Substitutions in an antibody Fv against a BON domain-containing protein

The target is a BON domain-containing protein from Tevenvirinae, a group of bacteriophages. Its site is a largely helical surface with an adjoining strand and the C-terminal tail.

Target sequence: MSIANELIKVLNEAKVNQLEVNLQEVSDGIKVTISGDYAGATERVCDSLEEVVSCIKRDIYAYGII

Starting antibody Fv: VH: QVQLQESGGDLVKPGGSLRLSCAASGFTFSDAIMNWVRQAPGKGLEWLSSIIPYHGRTNYADSVKGRFTISRDNAKNSLYLQMNSLRAEDTAVYYCARDLPTRFSANDLDYWGQGTLVTVSS VL: QSALTQPPSASGSPGQSVTISCTGTSSDVGGLHFASWYQQHPGKAPKLMIYEKSKRPSGVPDRFSGSKSGNTASLTVSGLQAEDEADYFCSSTTFDLKLVFGGGTKLTVL

This is the structural model for those sequences.
Amino acid sequence: MSIANELIKVLNEAKVNQLEVNLQEVSDGIKVTISGDYAGATERVCDSLEEVVSCIKRDIYAYGII
Amino acid sequence: QVQLQESGGDLVKPGGSLRLSCAASGFTFSDAIMNWVRQAPGKGLEWLSSIIPYHGRTNYADSVKGRFTISRDNAKNSLYLQMNSLRAEDTAVYYCARDLPTRFSANDLDYWGQGTLVTVSS
Amino acid sequence: QSALTQPPSASGSPGQSVTISCTGTSSDVGGLHFASWYQQHPGKAPKLMIYEKSKRPSGVPDRFSGSKSGNTASLTVSGLQAEDEADYFCSSTTFDLKLVFGGGTKLTVL
């Protein structure tokens, strides 16, 4: 499975788990902002799509409603 | 101060069972992702299992899946590892460990107990 | 399963710098994405020294620094001291949130 397909899959899982994910290209990477009902927004600059997928999966695992 | 203390390590025969406990203090245990990691004598570290505070979801290394069960009792600030069908290769020091309490650091283990020795031998 | 490869040993003299490498496979989607480093003295539990490639937990001196480029993470210990003699393990998390450790590097202070 391509990393792009994996990213789409994990973004859909985040949505089902009521986590909002924002991705922004910035000068030194990809800024990932993740927020949910129980916590405020947090952000991280990732160096790759693999890191983006990893941090979204971590939040789904830890804070997802499903 | 964060403290984690494992107990229940013992000498057991192959095929036997053992239950490990980990007593936690100095932090809000019910908010923490907790883990078990083992280290065979003279060898490296092997992550075994994690349990999240919400919903009680669990994850396991393939080497122990189906034989080991992680659980927690938030009222007692305690983490458990039930180990069944023990084998010689399960001989190790077993550590409980807390995930670093940040949203982005699941499975980065900032505090570890001192370990409890499990020996599986005839 | 992916392996994290570390040199089995490294050495340096007091006051110098030593860099320990950790390389994951490039074909493993769950490879080395967020490197962490642990220090372990004999008979003691591991201690987290670096997480998320380069961040230090409270209480870890700034002479310990981490970086990652591609699929290789590096731990640099500057101003080497005798107490830095220990085993060092890198780690990463797979996409299914399993923690993987490298085989360890024994650092000797000469």

Every structure and binding outcome here is computed rather than measured. Numbering is sequential along each chain. Binder residues are marked heavy-chain or light-chain, and unmarked residues are the target's. Each round is compared with the reference, the best design so far, and its substitutions are dropped unless they improve on it.

Round 1. Problem: For binding, is heavy-chain R57F with light-chain T93R an upgrade or a downgrade? Solution: Neither; a sideways move is predicted. In CDR-H2, phenylalanine trades arginine's hydrogen bonds to the backbone of target I60, Y61, G64 and I66 for packing against Y61. The new CDR-L3 arginine, replacing an unengaged threonine, lies near the like-charged R58. The pose shifts, and fresh contacts elsewhere may offset these apparent costs.

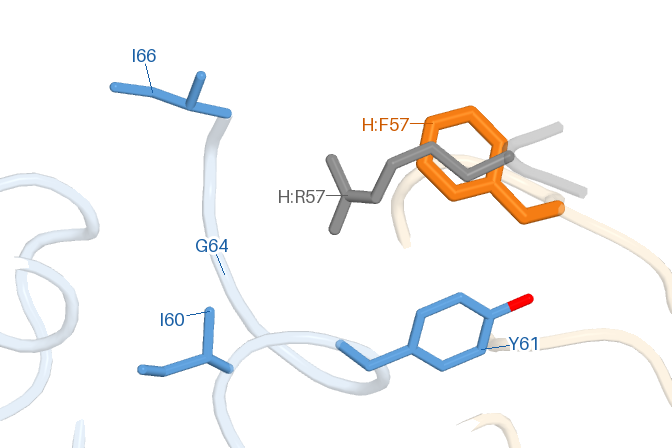
Heavy-chain R57F beside target I60, Y61, G64 and I66, with the old side chain gray, the new one orange and target residues blue. Dashes in these pictures mark polar contacts in a single prediction; the text counts only contacts that most of the models share.

Round 2. Problem: What is the binding consequence of heavy-chain Y54R? Solution: Predicted binding is essentially unaltered. The CDR-H2 tyrosine rests against target Y63, whereas arginine packs against Y38 and hydrogen-bonds to it. Exchanging one aromatic partner for another appears to be an even trade.

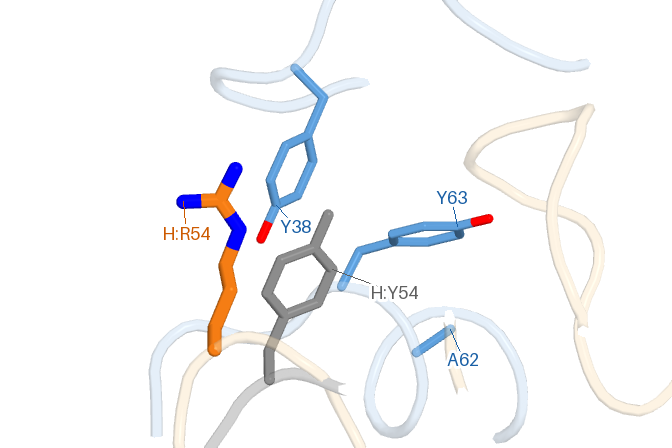
Heavy-chain Y54R with target Y38, A62 and Y63.

Round 3. Problem: Is heavy-chain F104L with light-chain L97R a neutral change for binding? Solution: No, it is predicted to be detrimental. The CDR-H3 phenylalanine lies against target T42 and R44, and the CDR-L3 leucine against K57, R58 and Y61. The variant cannot be placed reliably, so its contacts are unknown. Lost aromatic surface or added positive charge near K57 and R58 could be responsible.

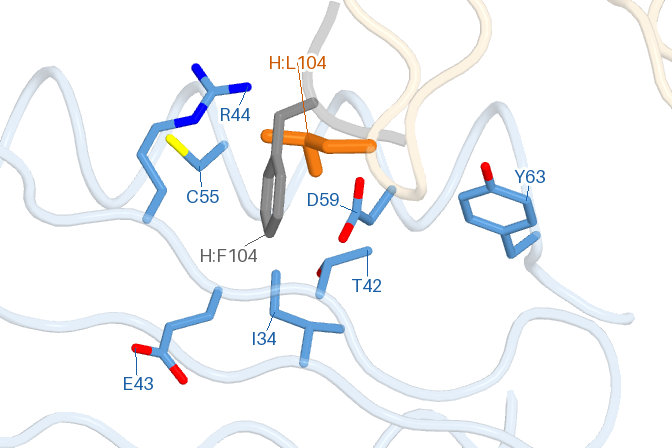
Heavy-chain F104L amid target residues including T42, R44 and D59.

Round 4. Problem: Assuming the light-chain F95M variant were built, would it beat the reference at binding? Solution: Probably not; they are predicted to be even. In CDR-L3, phenylalanine covers target E50, V53, S54 and K57, while flexible methionine keeps only the packing against K57. The contacts do not explain why this loss is tolerated.

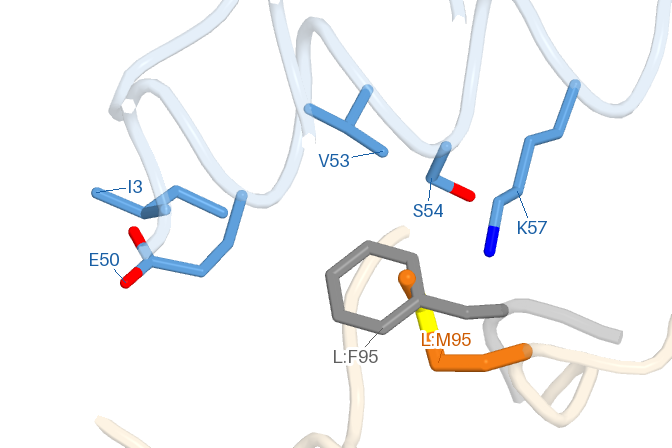
Light-chain F95M near target E50, V53, S54 and K57.

Round 5. Problem: Were the binder to carry heavy-chain N59D and D108G, how would it fare? Solution: Likely on par with the reference, by prediction. The new CDR-H2 aspartate hydrogen-bonds to target Y61, which asparagine only grazes, and the CDR-H3 position makes no lasting contact either way. The pose shifts and light-chain K68 loses its salt bridge to E51, perhaps cancelling any gain.

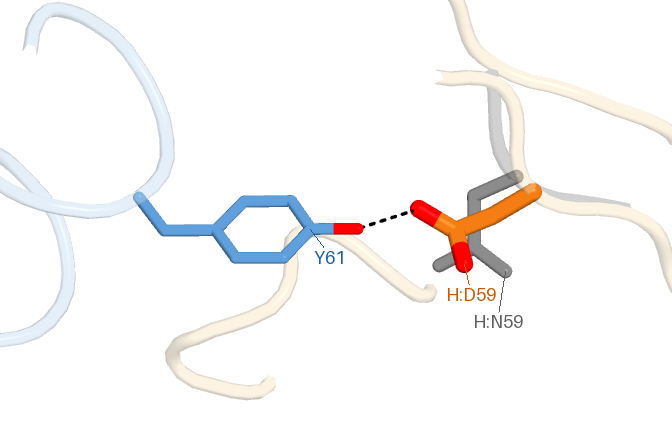
Heavy-chain N59D beside target Y61, with the old binder laid onto the new pose.

Round 6. Problem: Could heavy-chain I52V with light-chain F34S boost binding? Solution: No, predicted binding stays level. Valine preserves the CDR-H2 contact with target Y61. In CDR-L1, serine gives up phenylalanine's packing against R44, E51, S54 and C55 and merely brushes R58. Heavy-chain F104 picks up target I34 and C55, which may compensate.

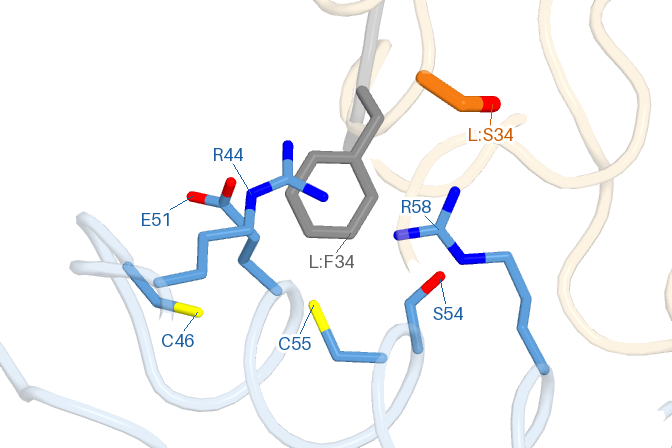
Light-chain F34S with target R44, E51, S54, C55 and R58.

Round 7. Problem: Is the variant with heavy-chain H55N and A106W an upgrade or a downgrade? Solution: A predicted upgrade, and it becomes the reference. In CDR-H2, histidine hydrogen-bonds to the backbone of target G64, while asparagine's amide also reaches that of Y61 and A62. In CDR-H3, alanine touches only R58, while the broad tryptophan ring spans R44, C55, R58 and D59 and hydrogen-bonds to D59. Either substitution could supply the benefit.

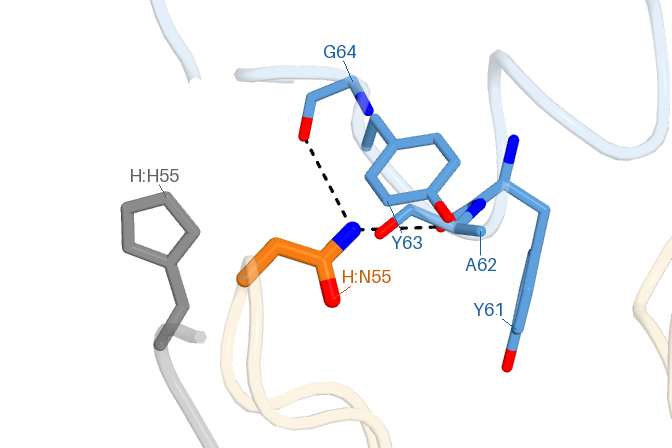
Heavy-chain H55N beside target Y61 through G64, with the old binder laid onto the new pose.

Round 8. Problem: What does heavy-chain I52S mean for binding? Solution: Enhanced binding is predicted, and the substitution is kept. Isoleucine in CDR-H2 contacts target Y61 and A62, whereas serine contacts only Y61. The pose shifts, bringing heavy-chain I33 against both and giving heavy-chain S50 a backbone hydrogen bond to Y61, although other hydrogen bonds break. The smaller side chain may let its neighbours settle around this helix end.

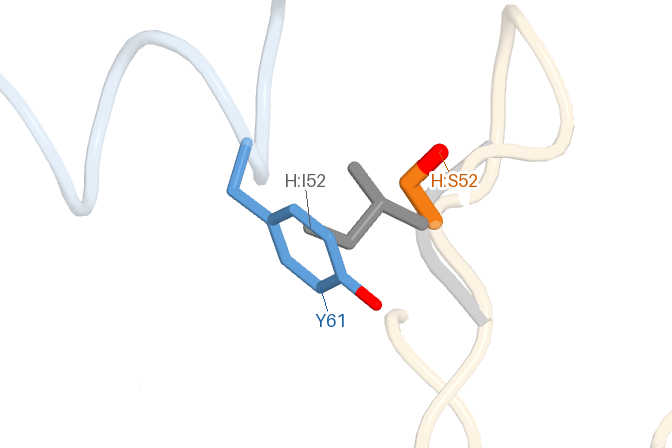
Heavy-chain I52S beside target Y61, with the old binder superimposed on the new pose.

Round 9. Problem: Is heavy-chain N107F with light-chain T94D neutral as far as binding goes? Solution: Yes, neutral in the prediction. Neither original residue steadily engages the target. The CDR-H3 phenylalanine only skims target R58 and the CDR-L3 aspartate finds no partner, so the interface seems to gain little.

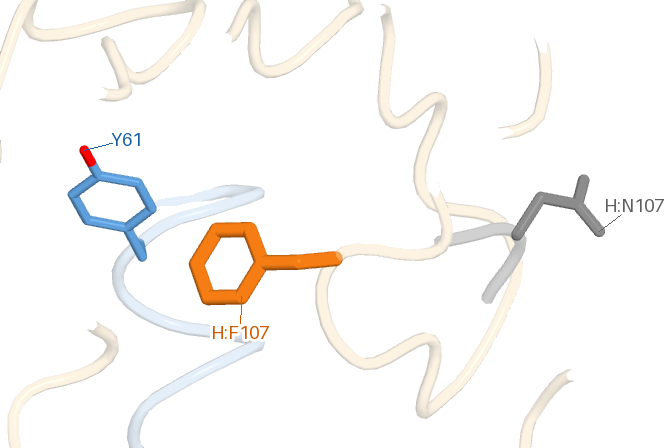
Heavy-chain N107F near target Y61, with the old binder laid onto the new pose.

Round 10. Problem: If the heavy-chain D31G variant were built, would it outdo the reference? Solution: Probably not; their computed binding is about even. Neither aspartate nor glycine at this CDR-H1 position holds a target contact, so the side chain appears dispensable in this pose.

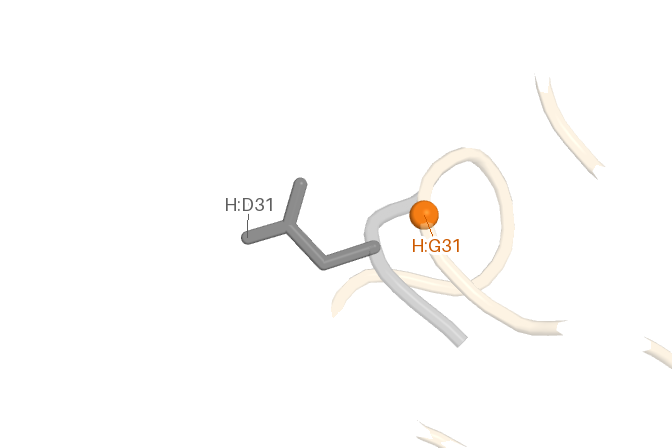
Heavy-chain D31G, with no target residue close enough to draw.

Round 11. Problem: Were the binder to carry heavy-chain N107F and light-chain G30E, how would it compare? Solution: It is expected to match the reference. Both positions go from no stable contact to a glancing one, the CDR-H3 phenylalanine with target R58 and the CDR-L1 glutamate with E50. Such marginal encounters presumably count for little.

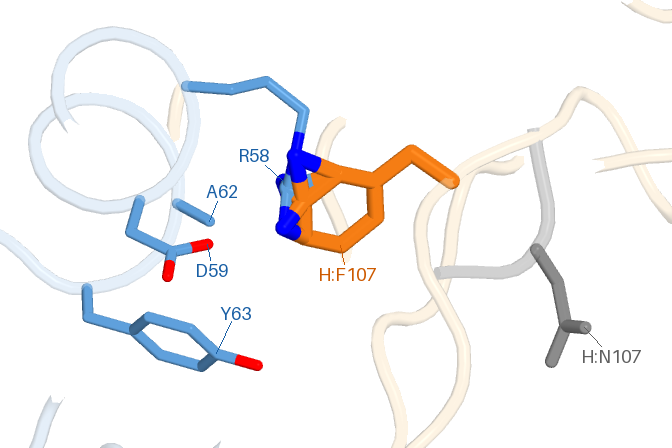
Heavy-chain N107F with target R58, D59, A62 and Y63.

Round 12. Problem: Could heavy-chain I51D and S105D strengthen binding? Solution: No, they are predicted to reduce it greatly. The CDR-H2 isoleucine lightly touches target Y61 and the CDR-H3 serine R44, and neither aspartate holds a contact. Heavy-chain I33 also leaves Y61 and A62, and heavy-chain S50 loses its backbone bond to Y61. A charge in place of a possibly inward-facing isoleucine may distort CDR-H2, but the two substitutions are not tested separately.

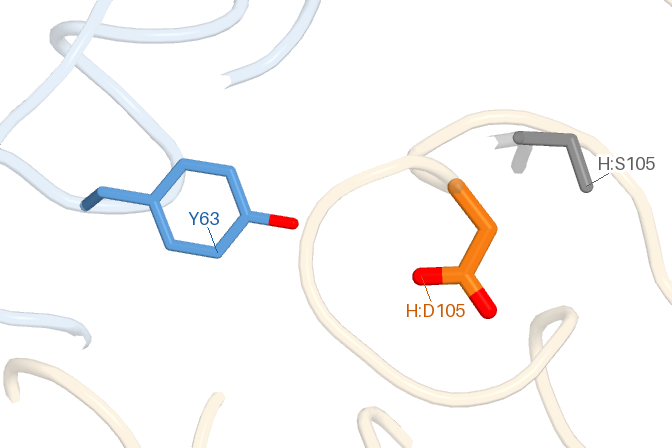
Heavy-chain S105D near target Y63, with the old binder superimposed on the new pose.

Round 13. Problem: Are heavy-chain S50T and D99K together an upgrade or a downgrade? Solution: A large predicted downgrade. The CDR-H2 serine hydrogen-bonds to target Y61, and the CDR-H3 aspartate forms a salt bridge with R58. Neither replacement keeps a steady contact, and the pose moves. Lysine plausibly repels R58, while threonine's extra methyl may crowd Y61.

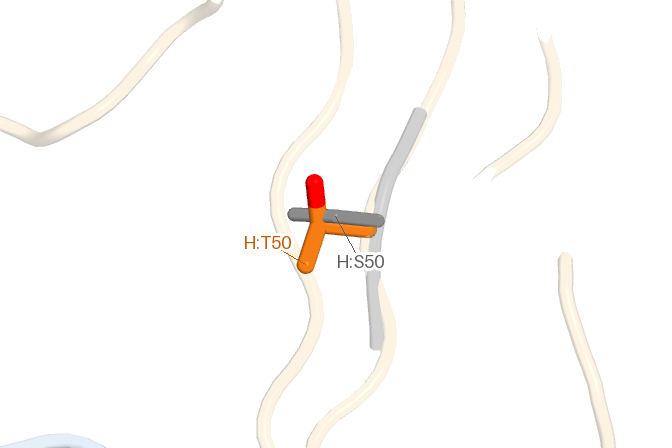
Heavy-chain S50T, with the old binder laid onto the new pose and no target residue near enough to draw.

Round 14. Problem: What is the binding consequence of heavy-chain W106A? Solution: Computed binding is about the same. Tryptophan's packing against target R44 and R58 disappears, but the backbone at this position now hydrogen-bonds to R58, as does that of heavy-chain F104. CDR-H3 seems able to compensate. This hints that heavy-chain H55N matters more in round 7, though the pose has since changed. Tryptophan stays in the reference.

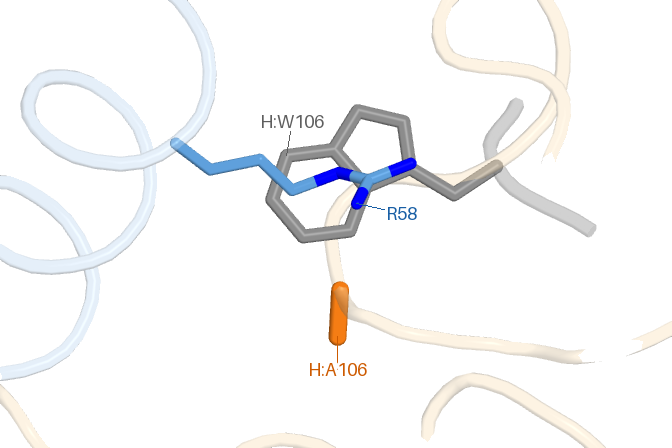
Heavy-chain W106A beside target R58, with the old binder laid onto the new pose.

Round 15. Problem: Are heavy-chain Y54R and T102K together neutral for binding? Solution: No, they are predicted to be beneficial, and both join the reference. In CDR-H2, tyrosine contacts target A62 and Y63, whereas arginine lies against Y38 and Y63 and bonds to the Y63 backbone. In CDR-H3, threonine only grazes T42 and Y63, whereas lysine packs against both tyrosines and makes a backbone hydrogen bond to Y63. Heavy-chain D31 now bonds to Y38. Long cationic side chains generally suit aromatic rings, but the arginine alone is neutral in round 2, so the gain may depend on the lysine, the pairing or the altered background.

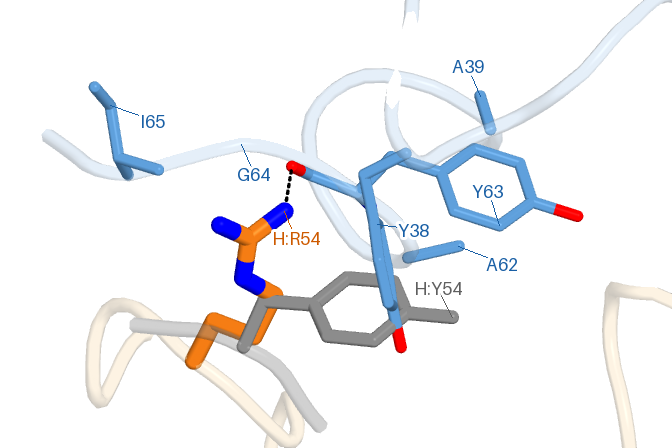
Heavy-chain Y54R among target residues including Y38, A62 and Y63.

Round 16. Problem: Assuming the heavy-chain N55Y variant were built, would it beat the reference? Solution: Probably not; it is predicted to fall short. Tyrosine in CDR-H2 still meets target G64 and I65 but loses asparagine's hydrogen bond to the G64 backbone and its contact with I66. Nearby, heavy-chain R54 loses its bond to Y63 and heavy-chain R57 its salt bridge to E13. The tail's exposed backbone seems better served by a compact amide.

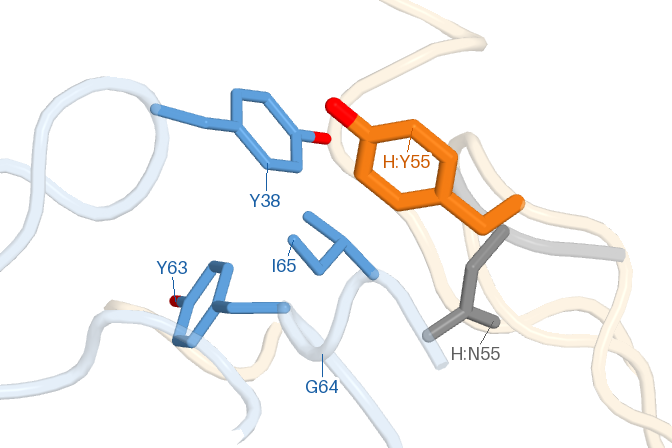
Heavy-chain N55Y near target Y38, Y63, G64 and I65, with the old binder laid onto the new pose.

Round 17. Problem: Were the binder to carry heavy-chain R54Y and N107F, how would it fare? Solution: Worse than the reference, by prediction. The CDR-H2 tyrosine touches target Y38, A62 and Y63 but lacks arginine's bond to the Y63 backbone. The CDR-H3 asparagine, unengaged in rounds 9 and 11, by now hydrogen-bonds to R58, and phenylalanine replaces that bond with packing against R58 and Y61. Heavy-chain D99 also loses its salt bridge. Added packing apparently cannot repay the polar losses, and either substitution may be responsible.

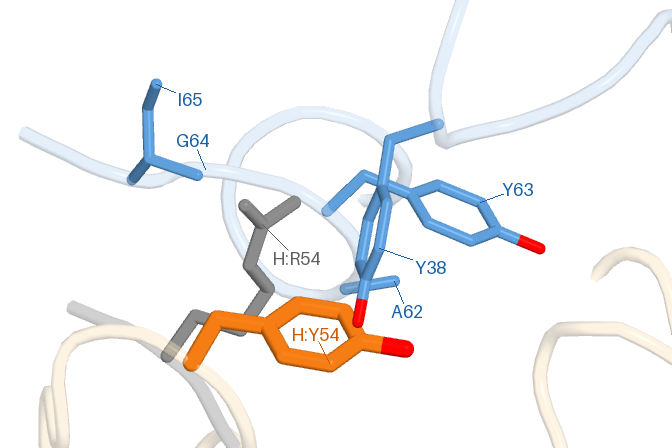
Heavy-chain R54Y with target Y38 and A62 through I65.

Round 18. Problem: Could heavy-chain S50I and W106F boost binding? Solution: No, predicted binding falls sharply. Isoleucine in CDR-H2 touches target Y61 but loses serine's hydrogen bonds to it. Phenylalanine in CDR-H3 keeps tryptophan's contacts with S54, C55 and R58, losing R44. Since even alanine is tolerated there in round 14, the loss of serine is the likelier cause, though it is not isolated.

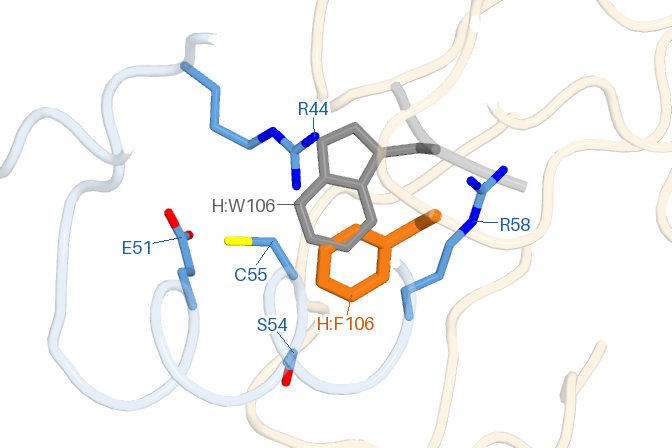
Heavy-chain W106F with target R44, E51, S54, C55 and R58.

The best design comes from round 15 and carries heavy-chain I52S, Y54R, H55N, T102K and A106W, with the light chain unchanged. It is predicted to bind far better than the start, and its interface is modelled with confidence.

Final sequence: VH: QVQLQESGGDLVKPGGSLRLSCAASGFTFSDAIMNWVRQAPGKGLEWLSSISPRNGRTNYADSVKGRFTISRDNAKNSLYLQMNSLRAEDTAVYYCARDLPKRFSWNDLDYWGQGTLVTVSS VL: QSALTQPPSASGSPGQSVTISCTGTSSDVGGLHFASWYQQHPGKAPKLMIYEKSKRPSGVPDRFSGSKSGNTASLTVSGLQAEDEADYFCSSTTFDLKLVFGGGTKLTVL

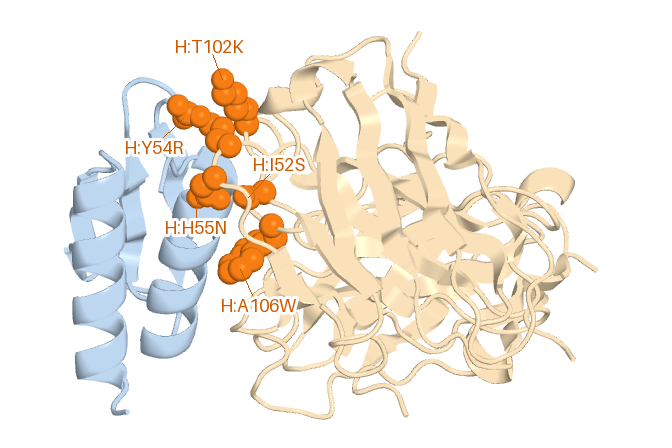
The whole final complex, with the target pale blue, the binder pale orange and side chains that differ from the start as orange spheres.

The predictions favor an interface led by the heavy chain and centred on target R58, Y61 and Y63. Around Y61 they favor small polar serines at heavy-chain 50 and 52, with packing from heavy-chain I33. The tail's backbone suits a compact amide at heavy-chain 55, and Y38 and Y63 suit long cationic side chains paired at heavy-chain 54 and 102. R58 is met by an acid at heavy-chain 99, an amide at heavy-chain 107 and the CDR-H3 backbone. Aromatic bulk at heavy-chain 106 and light-chain 34 and 95 appears negotiable in the backgrounds tried.

The predictions disfavor tyrosine at heavy-chain 55, aromatics at heavy-chain 54 and 107 together in the final setting, and heavy-chain F104L with light-chain L97R. The largest predicted losses, all from paired substitutions, accompany a branched side chain at heavy-chain 50, charge reversal at heavy-chain 99, or aspartates at heavy-chain 51 and 105.